# Mutational analysis of a minibinder against a helix-turn-helix type 11 domain protein

The target was a helix-turn-helix type 11 domain-containing protein from the Microgenomates group, and the binder was an 83-residue minibinder.

Target sequence: MADKLISNTKRDKLLNKCESLMLQGVDSPTDISESLNVSFNTARSYVTIIKQRWSNYSNTEELQAKRQELIRKTEEVIKEAWTLKNHARNTLEAVGSLRTALMGIERLQKLLGIDSLPIPIEKPVEIQTFELAQEVIALPEEDKSVALSMIREEIKKRAC

Starting binder sequence: SGLPEEKFEEFEAKLAKIVGPDTAKRIADLMRQISVGNNEEKLALSNQIKDILYDISEETGGKVIPEVGNLVTENLVDVLANS

The starting site was largely helical. It comprised a hydrophobic surface formed by target I127, F130, A133, I137, L148, I151 and I155, bordered by polar residues including E131, Q134 and R152. Helices 3 and 4 of the binder lay against it.

All structures, and all gains, losses and neutral effects, were computed rather than measured. Each step mutated the best binder so far, called the parent, and was compared with it.

## Step 1: D78Y

Binder D78, in helix 4, formed a salt bridge with target R152. After D78Y, the binder showed a loss in predicted affinity, and the parent was kept. The tyrosine found no lasting partner, and binder V77 also lost contact with R152. A neutral ring probably could not replace a carboxylate beside this arginine.

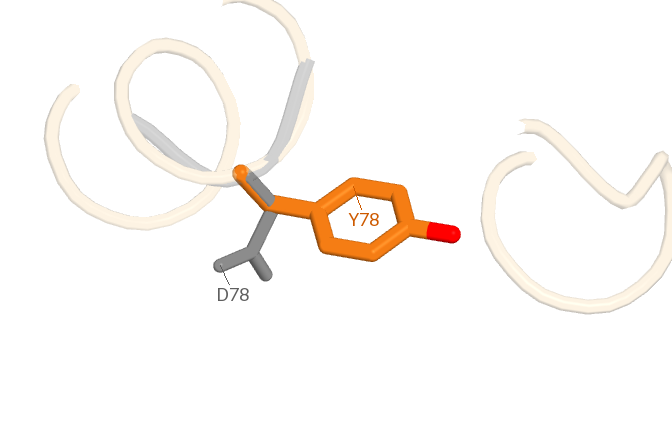
D78Y, with the old side chain in gray and the new in orange; target residues, blue in the close-ups, are too distant to appear here. In every panel, a dashed line is a polar contact in that particular model; the text follows the consensus of the predictions, so the two can differ.

## Step 2: E58D and L76F

Binder E58, in helix 3, had no consistent target contact, while L76, in helix 4, rested on target F130 and A133. Together, E58D and L76F appeared beneficial to predicted binding, and this design became the parent.

D58 formed a salt bridge with target R11, a backbone hydrogen bond with S45 and a contact with Y46. F76 kept the leucine's partners and added Q134. Binder Y54 also reached target R11 and P124, and binder E59 hydrogen-bonded to target S39. This step alone could not apportion the gain.

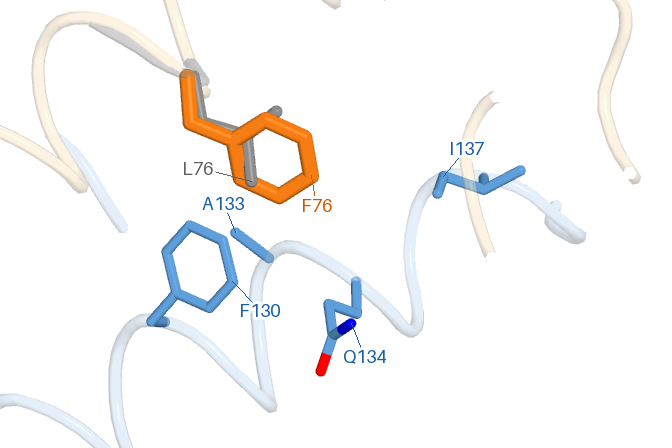
L76F with target F130, A133, Q134 and I137.

## Step 3: F76L

F76L restored leucine where phenylalanine touched target F130, A133 and Q134. It was expected to leave binding about as it was, so the parent retained F76. Leucine gave up only Q134. Either hydrophobic residue apparently sufficed, pointing to E58D as the main source of the preceding gain.

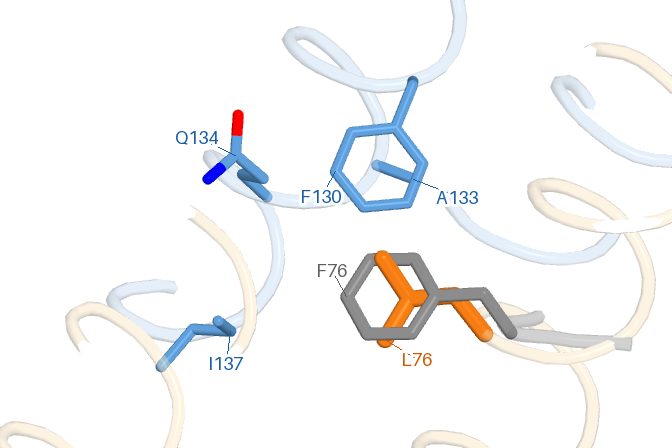
F76L with target F130, A133, Q134 and I137.

## Step 4: I49V

Binder I49, in helix 3, lay against target F130. Carrying I49V, the binder was essentially unchanged in predicted binding, and the mutation was not adopted. Valine still reached F130, suggesting that isoleucine's extra carbon contributed little.

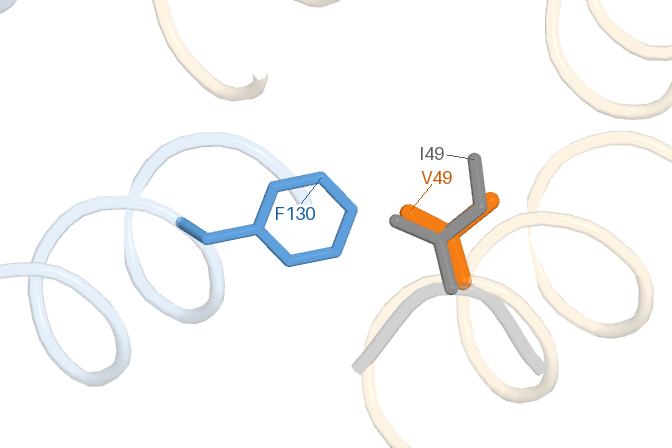
I49V with target F130.

## Step 5: L53I and F76Y

Binder L53, in helix 3, touched target I127 and F130, and F76 met F130, A133 and Q134. After L53I and F76Y, modelled affinity fell relative to the parent, and both were discarded.

I53 kept I127 but lost F130, whereas Y76 retained all the phenylalanine's partners. Binder N39 lost its hydrogen bond to the target I137 backbone, and binder I65 parted from I127. Branching nearer the backbone at 53 may have loosened the packing, or the hydroxyl at 76 may have suited its hydrophobic surroundings poorly; the effects were not separated.

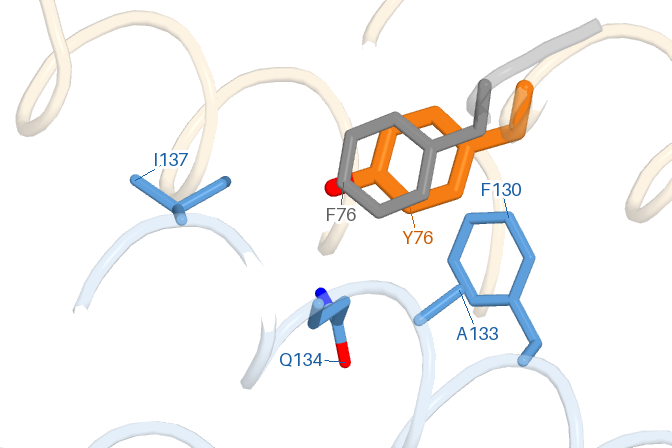
F76Y with target F130, A133, Q134 and I137.

## Step 6: K50Y

Binder K50, in helix 3, ran along target I127, F130 and E131 and formed a salt bridge with E131. K50Y appeared detrimental to computed binding and was dropped.

Tyrosine touched the same residues but replaced the salt bridge with a hydrogen bond. Although binder L43 gained target I137, Y54 lost R11 and P124, and the bridge from binder D58 to R11 broke. Lysine probably fitted because it combines a nonpolar stem with a positive tip.

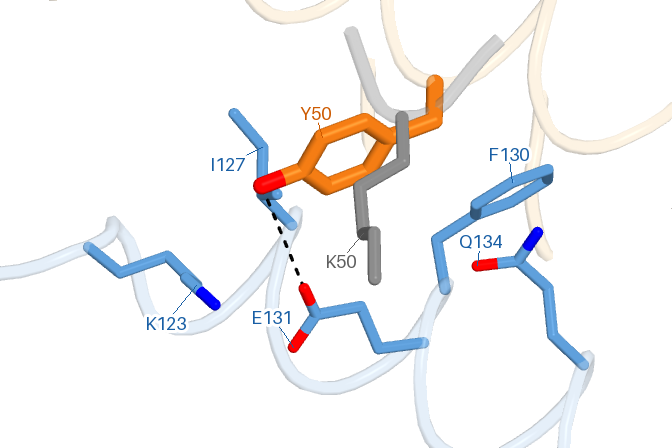
K50Y with target K123, I127, F130, E131 and Q134.

## Step 7: D58P and T73R

Binder D58 engaged target R11, S45 and Y46, while T73, in helix 4, sat against T129, F130 and I155. D58P with T73R was expected to weaken binding greatly, and neither was kept.

The pose shifted. P58 held no target contact, R73 lost F130, and binder L53 and Y54 lost I127/F130 and R11, respectively. New contacts from binder K50 and V64 evidently did not compensate. Proline removes the charge and can distort a helix, while arginine may be too large for a snug site, so either could have been responsible.

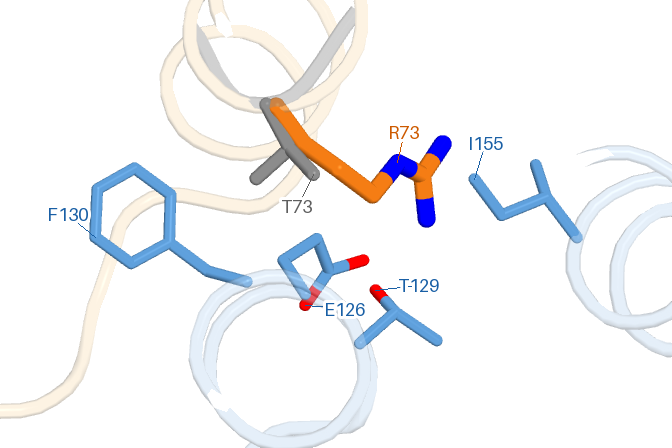
T73R with target E126, T129, F130 and I155.

## Step 8: D58E

D58E alone restored the original glutamate at the position contacting target R11, S45 and Y46. Carrying it, the binder was impaired in predicted binding, so D58 stayed.

E58 maintained none of these contacts; binder L53 also lost target F130, and Y54 lost R11 and P124. Because charge was conserved, geometry was the likely cause, with the shorter aspartate placing its carboxylate better. Together with step 3, this credited the gain in step 2 to E58D.

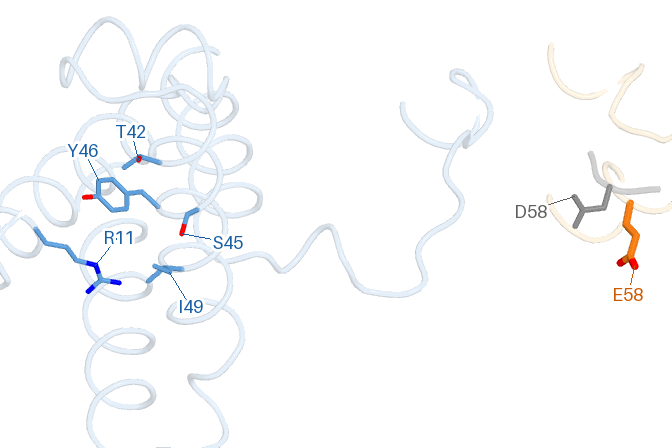
D58E with target R11, T42, S45, Y46 and I49.

## Step 9: L43N and P66W

Binder L43, in helix 3, only grazed target Q134 and I137, and P66, in helix 4, touched E126. After L43N and P66W, predicted affinity was on a par with the parent, which was retained. N43 settled against I137, and the much larger W66 still engaged only E126. Both positions seemed tolerant, although opposing effects could have cancelled.

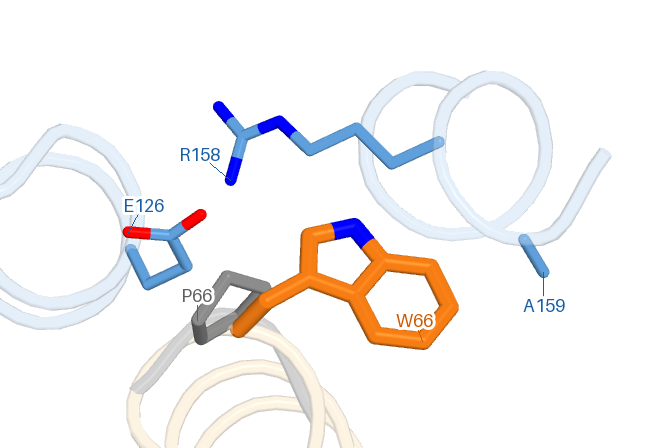
P66W with target E126, R158 and A159.

## Step 10: V77D

Binder V77, in helix 4, contacted target L148, I151 and R152. V77D appeared inconsequential for modelled binding and was not carried forward. Aspartate kept L148, lost I151 and formed a salt bridge with R152, while binder E74 gained packing and a backbone hydrogen bond with that arginine. The polar gains plausibly offset the lost hydrophobic contact.

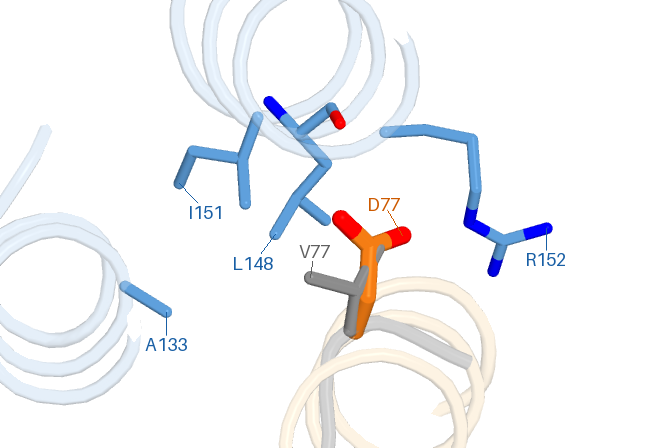
V77D with target A133, L148, I151 and R152.

## Step 11: L43S

L43S shortened the binder leucine that brushed target Q134 and I137. It was expected to leave binding much the same, and the parent stood. Serine was equally marginal, and binder K50 lost contact with target I127 at no evident cost. As with asparagine, the result suggested that position 43 contributed little.

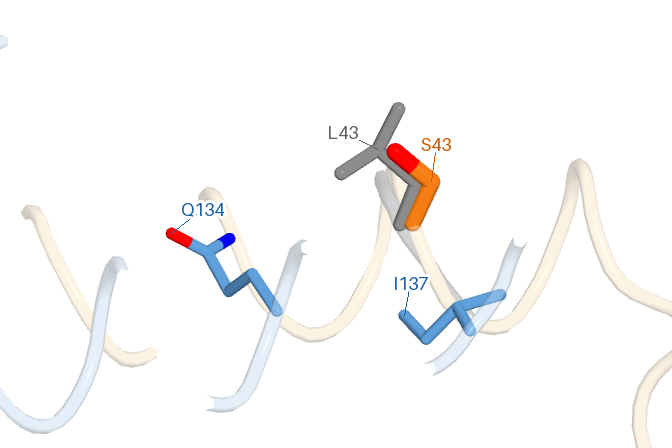
L43S with target Q134 and I137.

## Step 12: G61D

Binder G61, in the loop between helices 3 and 4, made only glancing contact with target S45, P118, I119 and P120. Carrying G61D, the binder was improved in predicted binding and became the parent. The aspartate formed a salt bridge with target R44 and a hydrogen bond with S45. It probably extended the polar patch around binder D58, using partners that glycine had no side chain to engage.

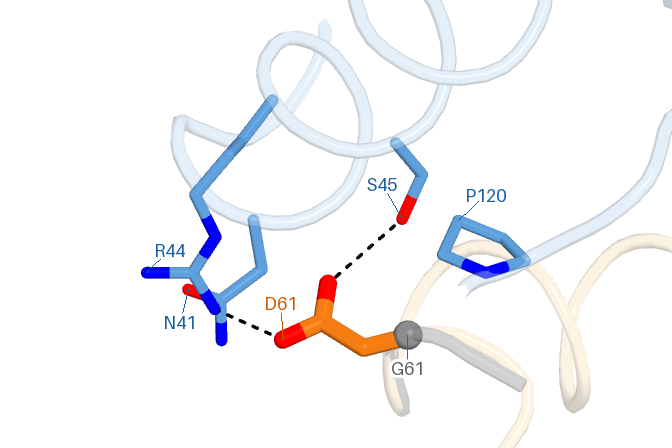
G61D with target N41, R44, S45 and P120.

## Step 13: N38S

Binder N38, a loop residue preceding helix 3, had no persistent target contact. After N38S, computed affinity matched that of the parent, which was kept. Serine also stayed clear of the target, consistent with a position outside the interface.

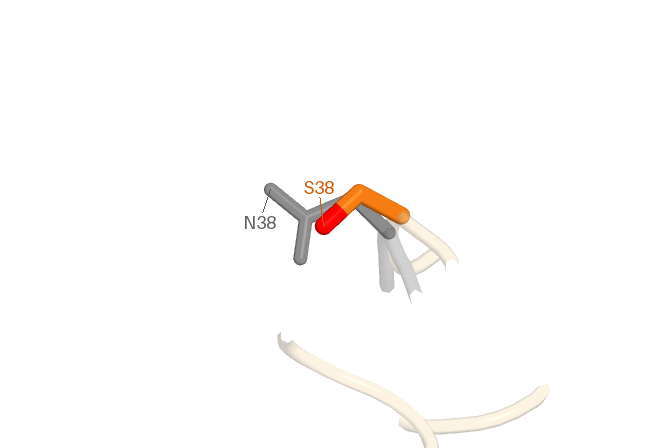
N38S, with no target residue near enough to be drawn.

## Step 14: E74L

Binder E74, in helix 4, scarcely reached target I155. E74L appeared beneficial to predicted binding and entered the parent. Leucine lay against both I155 and R152. It probably covered the isoleucine and the arginine's aliphatic stem better than a glutamate that had formed no salt bridge there.

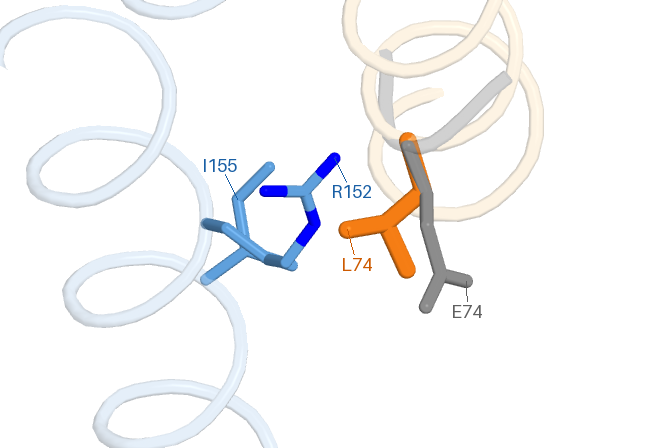
E74L with target R152 and I155.

## Step 15: N70F and F76M

In helix 4, binder N70 touched target I155, and F76 touched F130, A133 and Q134. N70F with F76M was expected to weaken binding, and the pair was rejected.

F70 added target E126 and R158, and binder K50 gained a hydrogen bond to the target I6 backbone. However, M76 retained only F130, and binder L74 lost R152. Losing A133, which both leucine and phenylalanine had covered, may have mattered, but an effect of F70 could not be excluded.

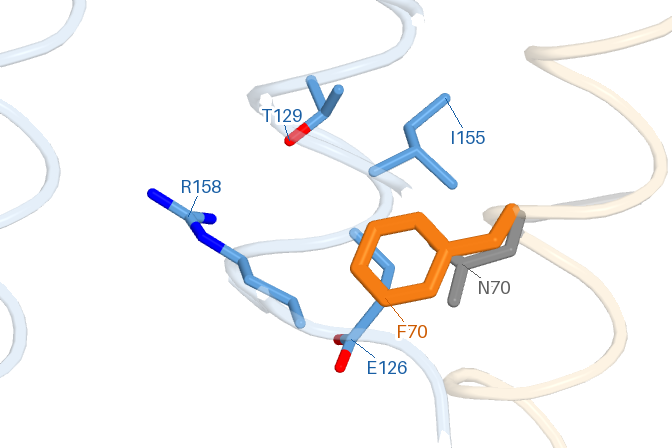
N70F with target E126, T129, I155 and R158.

## The resulting design

The best design came from step 14 and carried E58D, G61D, E74L and L76F. Its predicted binding was far better than at the start, and its interface was modelled with confidence.

Final binder sequence: SGLPEEKFEEFEAKLAKIVGPDTAKRIADLMRQISVGNNEEKLALSNQIKDILYDISDETDGKVIPEVGNLVTLNFVDVLANS

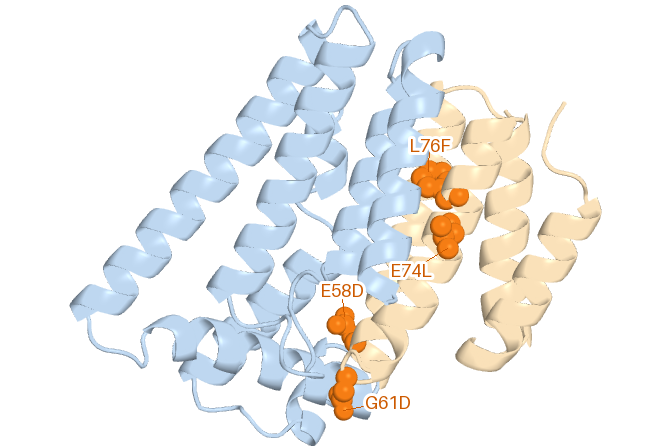
The final complex, with the target in pale blue, the binder in pale orange and side chains differing from the start as orange spheres.

## What the target wants from a binder

The predictions favored close, largely nonpolar packing around target F130, supplied by binder I49, L53, V72, T73 and F76. Valine served equally at 49 and leucine at 76, while leucine was preferred to glutamate at 74, beside target R152 and I155. Binder N39, S46 and N47 added hydrogen bonds to the target I137 backbone and Q134, though these positions were not varied.

Around this core, the predictions favored well-placed complementary charges: binder D58 for target R11, D61 for R44, K50 for E131 and D78 for R152. Binder positions 38, 43, 66 and 77 tolerated the substitutions tried.

They disfavored replacing K50 or D78 with tyrosine and lengthening D58 to glutamate. The pairs L53I/F76Y, N70F/F76M and especially D58P/T73R were also disfavored, without either member being singled out. Each pair reduced contact with target F130 or A133, which new contacts elsewhere did not appear to make up for.